# Nanobody variants against a Micrococcales STAS domain protein

The target is a STAS domain-containing protein from Micrococcales, and the sequence used here may be just one domain of it.

Target sequence: MRHDQSPGTPPEGEGSVVLFLTSSRARLVLSGEIDVTLRGEIGEAMDEALEASLPIEIDTRGVTFMDSSGVSMLARLSARAPDRLQLIDPPEQVRFLLDLTRIGQLVDIVEADPGFPFDPDPDPGVPAGGVDRAAD

The binder is a 119-residue nanobody (VHH), starting from: EVQLVESGGGVVQPGGSLRLSCAASGFPFFLDIMSWVRQAPGKGPEWVSSIDGLSGRTLYADSVKGRFTISRDNSKNTLYLQMNSLRPEDTALYYCAKEDIWTLGYDYSSQGTLVTVSS

Predicted structure:
């Protein structure tokens, strides 16, 4: 059974850029329309991702549209990240844009999600519990 | 070398209109995000509007929505700002700016064009 018009109506707002960090990886999850209206969010997420100095994966599966703002993010991350970016299964319109701009030559496209623990990845030698240690 | 030269400022009464232009050279105009920024006397810079090079999509500050229209003509490497229904608080020095998609460097015009709205 399929709920293509899922009861979770898409959130108000057209797009989002969300950064997730572990101790060893960074993942940017792009959803909806990645365009000039997100310039502030893109800038903040990109700066934080680069500051972490971790390998960066970009989940593009939820992208429905991308323009110069999204391309700029990909290009800048590609130039400054410690490793080549991995883009997870970009939709057709994103692939076309990557070819048009030649940014596709700077990234690795991965057809399937290799998995990501959306909670922070704890150091193996540190008990789970976050940074708040008042209740050890 | 990136050069941005704006023009079209002047003195206008409240409710009037002006069209600003920004002639661009030294970069591939059609790819970059172009913006207008203004600085009123004694205040910090305020972002006004942006237009995406690839999509032509636009974004406006709330203070100018419905009154200002940003546009571009890629054949002339020119950015425009049509300002209608001008108010005294729109009085400012207006600059155009570009965001390089490769380096995130911002280049601003050096002079700005002054818009004065006074009765």
């Amino acid at each position: 059974m399929r709920h293509d018009q899922s009861p979770g109506t898409p959130p108000e707002g057209e797009g989002s850029v969300v950064l997730f960090l572990t101790s060893s990886r960074a993942r940017l999850v792009l959803s909806g329309e990645i365009d000039v209206t997100l310039r502030g969010e893109i800038g903040e997420a990109m700066d934080e991702a680069l500051e972490a100095s971790l390998p960066i994966e970009i989940d593009t599966r939820g992208v429905t549209f991308m323009d110069s703002s999204g391309v700029s993010m990909l290009a800048r991350l590609s130039a400054r990240a410690p490793d080549r970016l991995q883009l997870i299964d970009p939709p057709e319109q994103v692939r076309f844009l990557l070819d048009l701009t030649r940014i596709g030559q700077l990234v690795d496209i991965v057809e399937a999600d290799p998995g990501f623990p959306f909670d922070p990845d704890p150091d193996p030698g540190v008990p789970a519990g976050g940074v708040d240690r008042a209740a050890d | 070398e990136v050069q941005l030269v704006e023009s079209g400022g002047g003195v206008v009464q409240p409710g009037g209109s002006l069209r600003l232009s920004c002639a661009a050279s030294g970069f591939p105009f059609f790819l970059d995000i172009m913006s207008w920024v203004r600085q009123a006397p004694g205040k910090g810079p305020e972002w006004v509007s942006s237009i995406d090079g690839l999509s032509g999509r636009t974004l406006y500050a709330d203070s100018v929505k419905g009154r200002f229209t940003i546009s571009r003509d890629n054949s002339k490497n020119t950015l425009y700002l049509q300002m209608n229904s001008l108010r005294p608080e729109d009085t400012a020095l207006y600059y155009c700016a570009k965001e390089d998609i490769w380096t995130l460097g911002y280049d601003y015009s050096s002079q700005g064009t002054l818009v004065t709205v006074s009765s």

The site on the target spans loops around Asp35 and Asp67, along with helical residues including Arg39, Ser68, Ser69, Ser72, Leu100 and Ile103. Numbering is sequential along each chain and follows no antibody scheme.

All structures and effects on binding described here are computed, not measured. Each candidate is made from, and compared with, the parent sequence, meaning the best design up to that point.

## I101N

Predicted binding of the target deteriorates after I101N. The mutation replaces a branched hydrophobic residue in the binder's third complementarity-determining region (CDR3) with a polar amide. Neither the starting design nor this candidate can be placed reliably on the target, so contacts do not explain the result. The binder keeps Ile101.

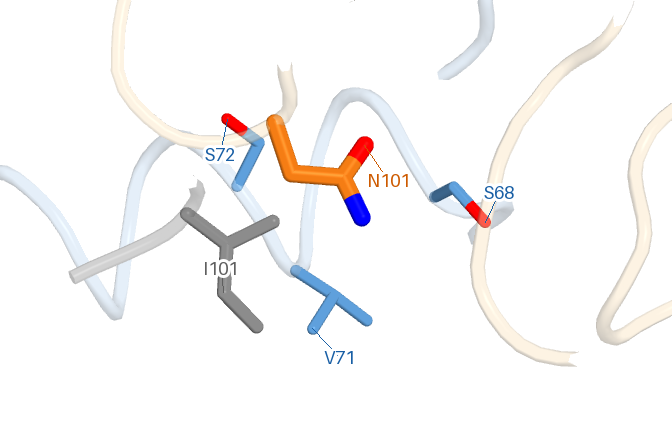
I101N near target Ser68, Val71 and Ser72, with the old side chain in gray, the new one in orange and target residues in blue. Only one of the repeated predictions is pictured each time, with dashes for its possible hydrogen bonds; a bond that most other predictions lack is treated as absent in the text.

## L31T and S50Q

For the L31T, S50Q variant, the computed affinity declines. Binder Leu31 in CDR1 becomes smaller and more polar, while Ser50 at the edge of CDR2 grows longer. There is still no dependable binding mode to interpret, and both mutations are dropped.

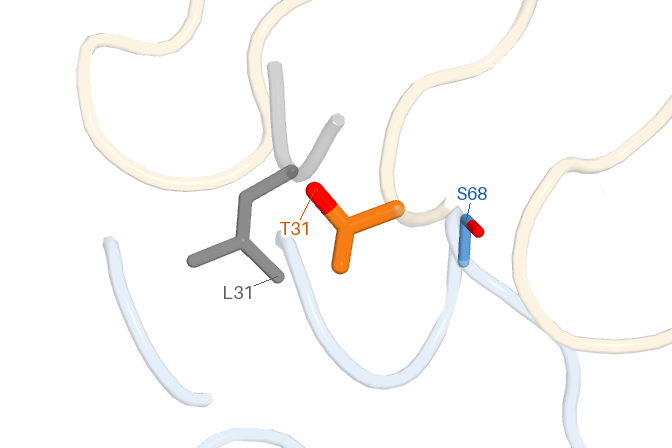
L31T beside target Ser68.

## I101M

I101M is predicted to bind more loosely than the parent sequence. Methionine keeps this CDR3 position hydrophobic and makes it more flexible, but on its own it does not settle the binder onto the target. The starting design remains the parent sequence.

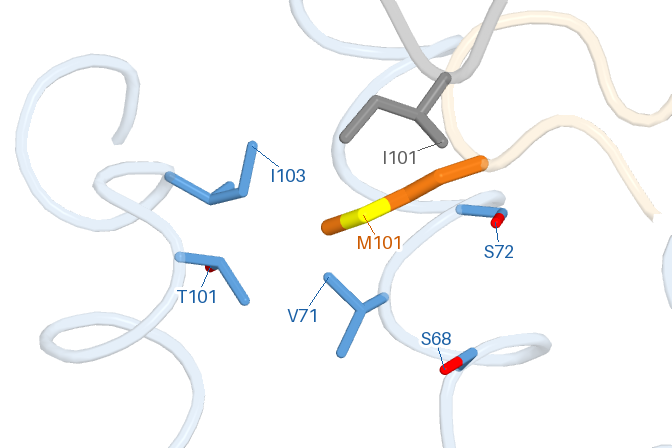
I101M with target Ser68, Val71, Ser72, Thr101 and Ile103.

## L31Y, E99I and L104P

Modelled affinity following L31Y, E99I and L104P turns out lower. The binder's CDR1 gains an aromatic ring, while CDR3 loses a negative charge and takes on a backbone-restricting proline. The complex is too uncertain to show which change matters, and none is kept.

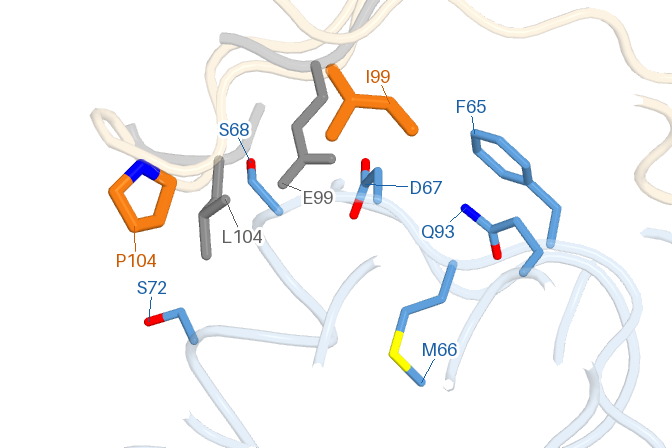
E99I and L104P near target Phe65, Asp67, Ser68 and Ser72, with the old binder laid onto the new pose.

## S35I

S35I leaves the nanobody a weaker predicted binder. Binder position 35, just after CDR1, usually helps support the binding loops, so a bulkier residue might disturb them. No reliable contacts are available to test that idea, and serine stays.

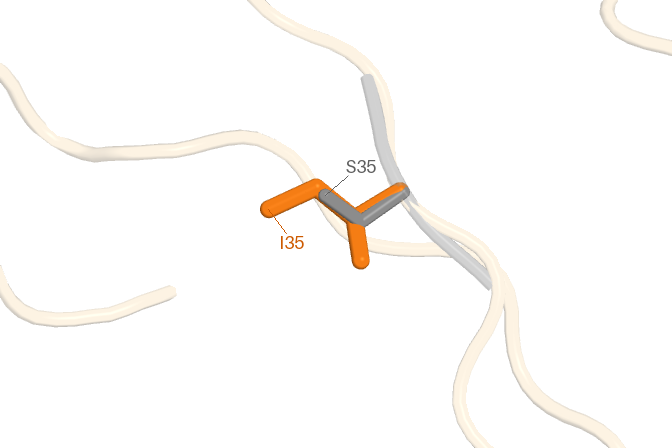
S35I with the old binder laid onto the new pose and no target residue close enough to draw.

## D52R

D52R versus the parent sequence: predicted to be weaker. The mutation reverses a charge in the binder's CDR2 and greatly lengthens the side chain. Neither version has a trustworthy placement, leaving the cause open. The binder retains Asp52.

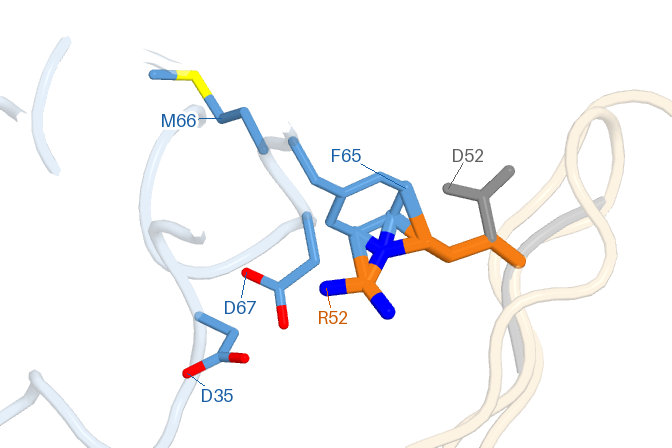
D52R near target Asp35, Phe65, Met66 and Asp67, with the old binder laid onto the new pose.

## T58S, D100N and I101M

Predicted binding improves after T58S, D100N and I101M, and the nanobody now takes up a defined position on the target. Binder Met101 rests against target Ser68, Val71, Ser72 and Thr101. Binder Ser58 only grazes target Val36 and Thr37, and binder Asn100 makes no consistent contact.

Met101 is the most involved of the three, yet I101M alone is unfavorable, so the gain appears to need at least one of the other mutations. Removing the charge at binder position 100 may, for example, change how CDR3 sits. This candidate becomes the parent sequence.

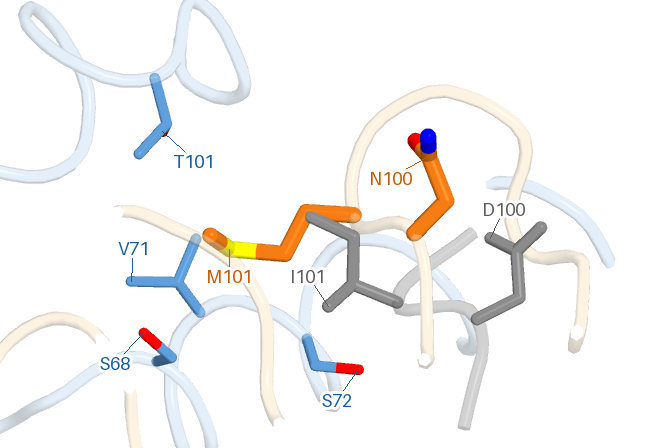
I101M and D100N with target Ser68, Val71, Ser72 and Thr101.

## M101F

For the M101F variant, the expected affinity declines. Binder Met101 lies against the target helix carrying Ser68, Val71 and Ser72, but with phenylalanine the complex is no longer well defined. A rigid ring may fit this surface less easily than a flexible chain. Methionine is retained.

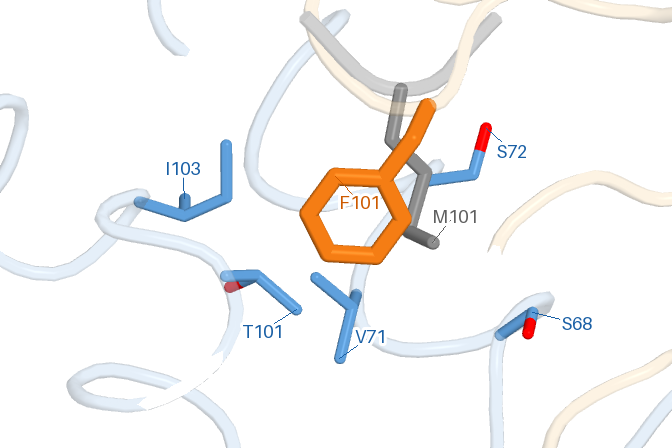
M101F laid onto the earlier design's pose, near target Ser68, Val71, Ser72, Thr101 and Ile103.

## W102Y

W102Y is predicted to bind more tightly than the parent sequence. In the binder's CDR3, Trp102 leans on target Thr101, whereas Tyr102 only brushes target Ile103. These contacts do not account for the gain, although the smaller, more polar ring may be easier to accommodate. The mutation is carried forward.

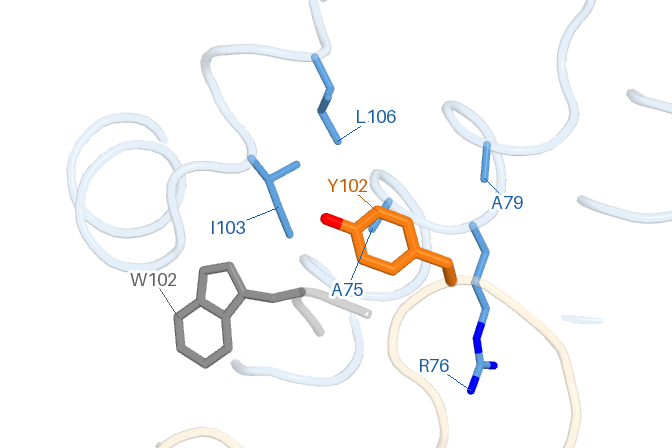
W102Y near target Ala75, Arg76, Ile103 and Leu106, with the old binder laid onto the new pose.

## L31S, I33S and D52N

Computed affinity following L31S, I33S and D52N turns out far lower, and no reliable binding mode remains. In the parent sequence, binder Leu31 touches target Leu100 and hydrogen-bonds through its backbone to target Ser68. Binder Ile33 sits against target Ser68 and Ser69, while binder Asp52 hydrogen-bonds to the backbone of those serines and to the Ser69 side chain.

The new serines remove hydrophobic bulk, and asparagine is a poorer hydrogen-bond acceptor than aspartate. Any of these changes could contribute, and all are discarded.

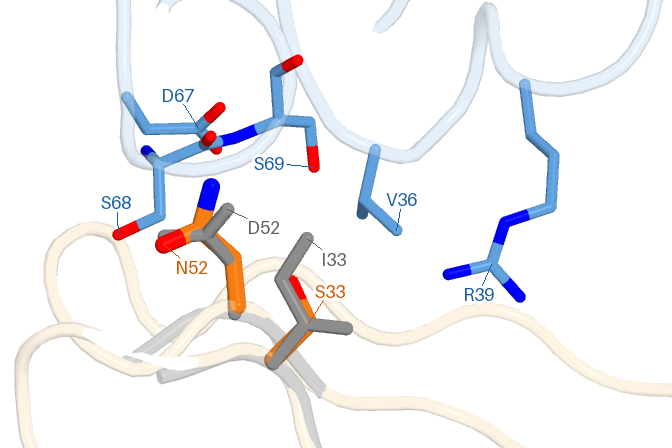
D52N and I33S laid onto the earlier design's pose, near target Val36, Arg39, Asp67, Ser68 and Ser69.

## D52R in the current parent sequence

D52R versus the current parent sequence: far weaker in the prediction, with no dependable placement. Binder Asp52 lies close to target Asp67, so on charge alone arginine might seem a better match. However, the short carboxylate also accepts hydrogen bonds from target Ser68 and Ser69 at the start of a helix, where exposed backbone NH groups suit an acidic partner. That fit probably outweighs the repulsion, and arginine cannot reproduce it. Aspartate stays.

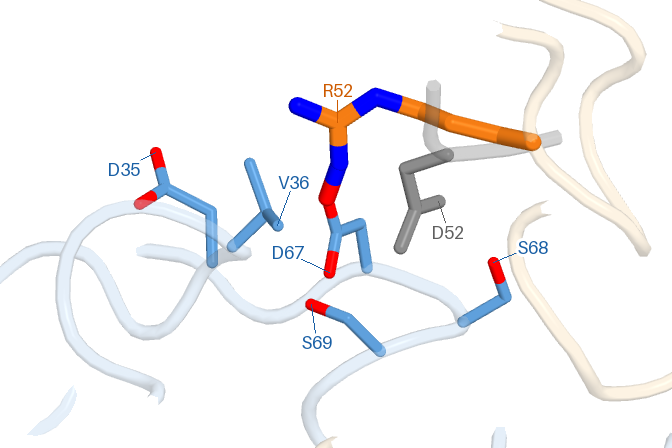
D52R with target Asp35, Val36, Asp67, Ser68 and Ser69.

## M101L and L104G

M101L with L104G, versus the parent sequence: predicted to be stronger. Binder Met101 contacts target Ser72 and Ile103 in the parent sequence. Its replacement, Leu101, nestles against target Ser68 and Ser72 and adds a hydrogen bond from its own backbone to Ser72.

Binder Leu104 rests on target Arg76, which Gly104 hardly reaches, and the salt bridge from binder Glu99 to that arginine is also lost. A better seating of CDR3 may more than repay these losses, though the effects of the two mutations cannot be separated. Both are carried forward.

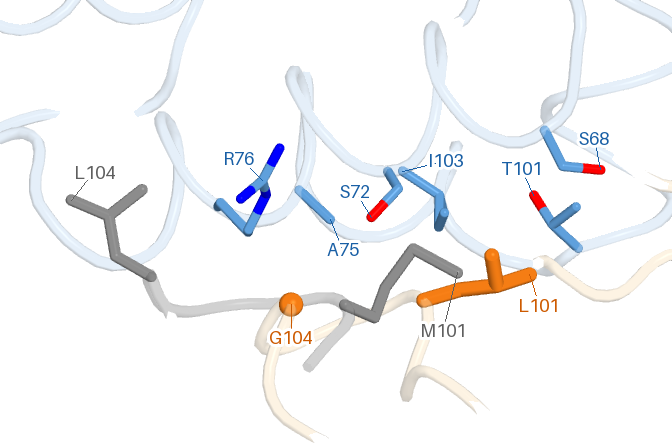
M101L and L104G with target Ser68, Ser72, Arg76 and Ile103.

## R57H

Modelled binding of the target improves after R57H. Binder Arg57 in CDR2 forms salt bridges with target Glu33 and Asp35. Histidine gives these up but stays against Asp35 and hydrogen-bonds to it.

The rest of CDR2 adjusts too. Binder Asp52 gains a hydrogen bond to the backbone of target Val36, and the backbones of binder Leu54 and Ser55 now bond to target Asp67. Packing is lost between Leu54 and target Ser68, and between Ser55 and Asp67. The shorter side chain plausibly lets the loop find better hydrogen-bond geometry. R57H joins the parent sequence.

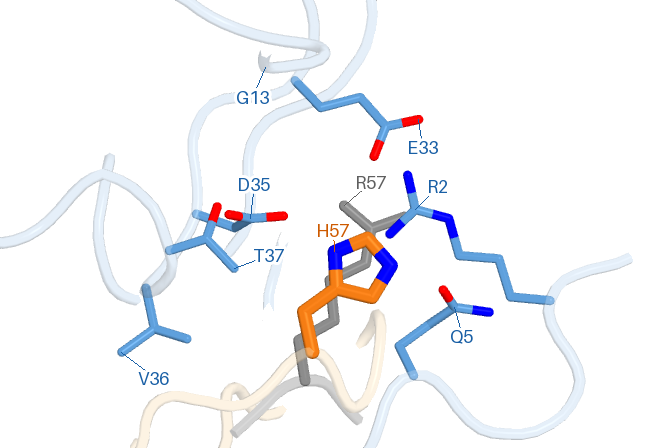
R57H with target Glu33, Asp35, Val36 and Thr37.

## G53Q

For the G53Q variant, the predicted affinity declines sharply, and the binder's placement becomes uncertain. Binder Gly53 makes only glancing contact with target Asp67 and Ser68, but it lies between CDR2 residues that hydrogen-bond to this stretch. There may be no room for a long side chain, or the turn may need glycine's backbone freedom. Glycine is kept.

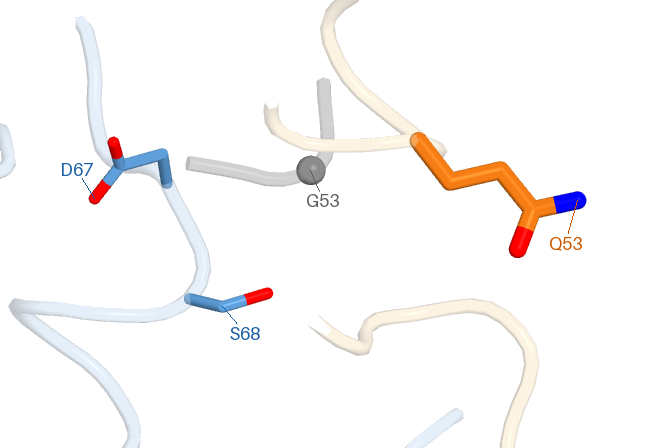
G53Q beside target Asp67 and Ser68.

## S55I

S55I leaves the nanobody a much weaker predicted binder. Binder Ser55 hydrogen-bonds to target Asp67 through both its backbone and its hydroxyl, whereas isoleucine merely lies against target Phe65 and Asp67.

The binder also shifts. Its Leu54 picks up contacts with target Ser68, Val71 and Thr101, but its Leu31 loses hold of target Ser68 and Leu100, and its Ser50 no longer bonds to target Arg39. The serine's hydrogen bonds seem to keep the wider interface aligned in a way that added packing does not. The mutation is dropped.

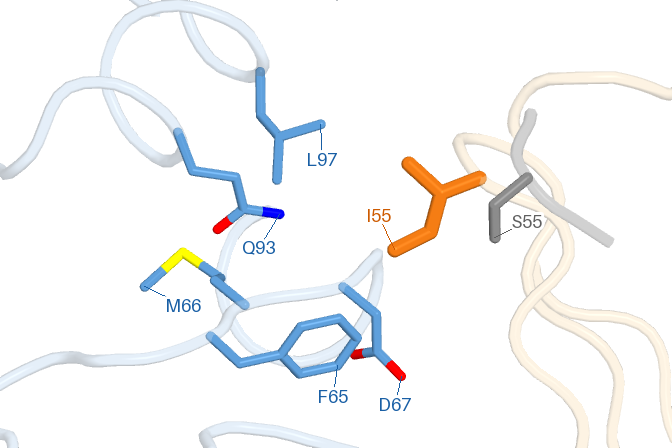
S55I near target Phe65, Met66, Asp67, Gln93 and Leu97, with the old binder laid onto the new pose.

## L101M and Y102W

Expected affinity following L101M and Y102W turns out lower. Binder Met101 keeps leucine's packing and backbone hydrogen bond at target Ser72, but trades target Ser68 for Val71 and Thr101. Binder Trp102 still contacts target Ala75 and Ile103 and also reaches Leu106, but it lacks the hydrogen bond that Tyr102 now makes to the backbone of target Thr101.

Losing that bond may contribute, in keeping with the earlier preference for tyrosine, but this pair does not isolate it. Neither mutation is kept.

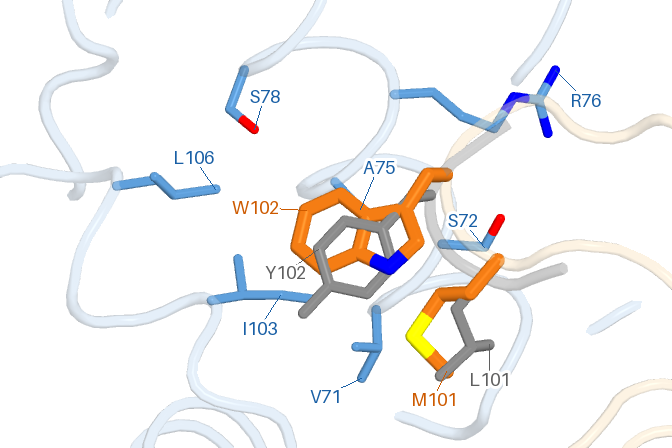
L101M and Y102W with target Val71, Ser72, Ala75, Ile103 and Leu106.

## F30D and D52T

F30D and D52T leave a far weaker predicted binder, with no well-defined complex. In the parent sequence, binder Phe30 covers target Leu100, a hydrophobic partner poorly suited to aspartate. Binder Asp52 fits among target Asp35, Val36 and Asp67, bonding to the backbone of target Val36, Ser68 and Ser69 and to the Ser69 hydroxyl. Neutral, branched threonine is unlikely to sustain that network. Either mutation could be responsible, and both are rejected.

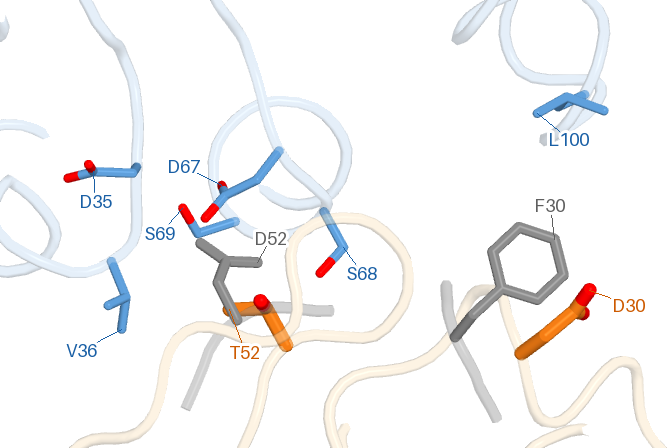
D52T and F30D with target Asp35, Val36, Asp67, Ser68, Ser69 and Leu100.

## R57H, T58S, D100N, I101L, W102Y and L104G together

The best design overall is the R57H candidate, which differs from the start by these six mutations. It ranks far above the starting design in predicted binding, and its modelled interface is moderately confident.

Final sequence: EVQLVESGGGVVQPGGSLRLSCAASGFPFFLDIMSWVRQAPGKGPEWVSSIDGLSGHSLYADSVKGRFTISRDNSKNTLYLQMNSLRPEDTALYYCAKENLYTGGYDYSSQGTLVTVSS

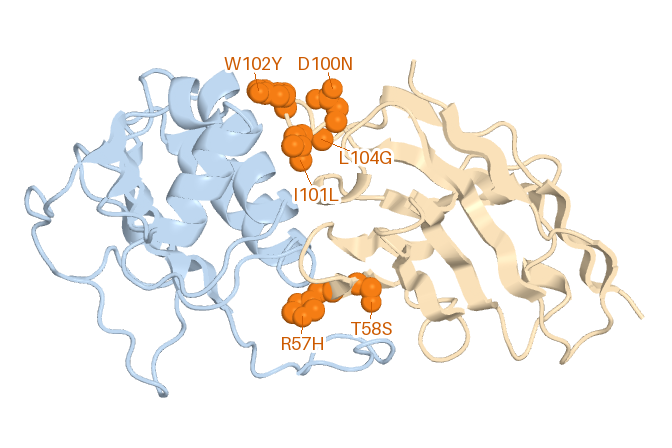
The whole final complex, with the target in pale blue, the binder in pale orange and side chains that differ from the start as orange spheres.

## What the target wants from a binder

The predictions favor a compact, hydrogen-bonding CDR2 against target Asp67, Ser68 and Ser69. On the binder, that means aspartate at 52 despite the nearby like charge, glycine at 53 and a small hydroxyl side chain at 55. At 57, histidine is preferred to arginine opposite target Asp35. Binder Ser50 and Glu99 provide a hydrogen bond and a salt bridge to target Arg39, though neither is varied alone.

Hydrophobic contacts surround this polar center: binder Phe30 and Leu31 on target Leu100, binder Leu54 on target Phe65 and Leu97, and binder Leu59 on target Val36. Binder Ile33 covers target Ser68 and Ser69. Support for these comes only from modelled contacts and combined mutations. In CDR3, the predictions favor tyrosine over tryptophan at 102, and leucine at 101 paired with glycine at 104, in a background carrying Ser58 and Asn100.

They argue against arginine at binder position 52, a long side chain at 53, a branched hydrophobe at 55 and phenylalanine at 101. Larger side chains and salt bridges are no guarantee of better predicted binding here, and preserving the CDR2 hydrogen bonds appears to matter more.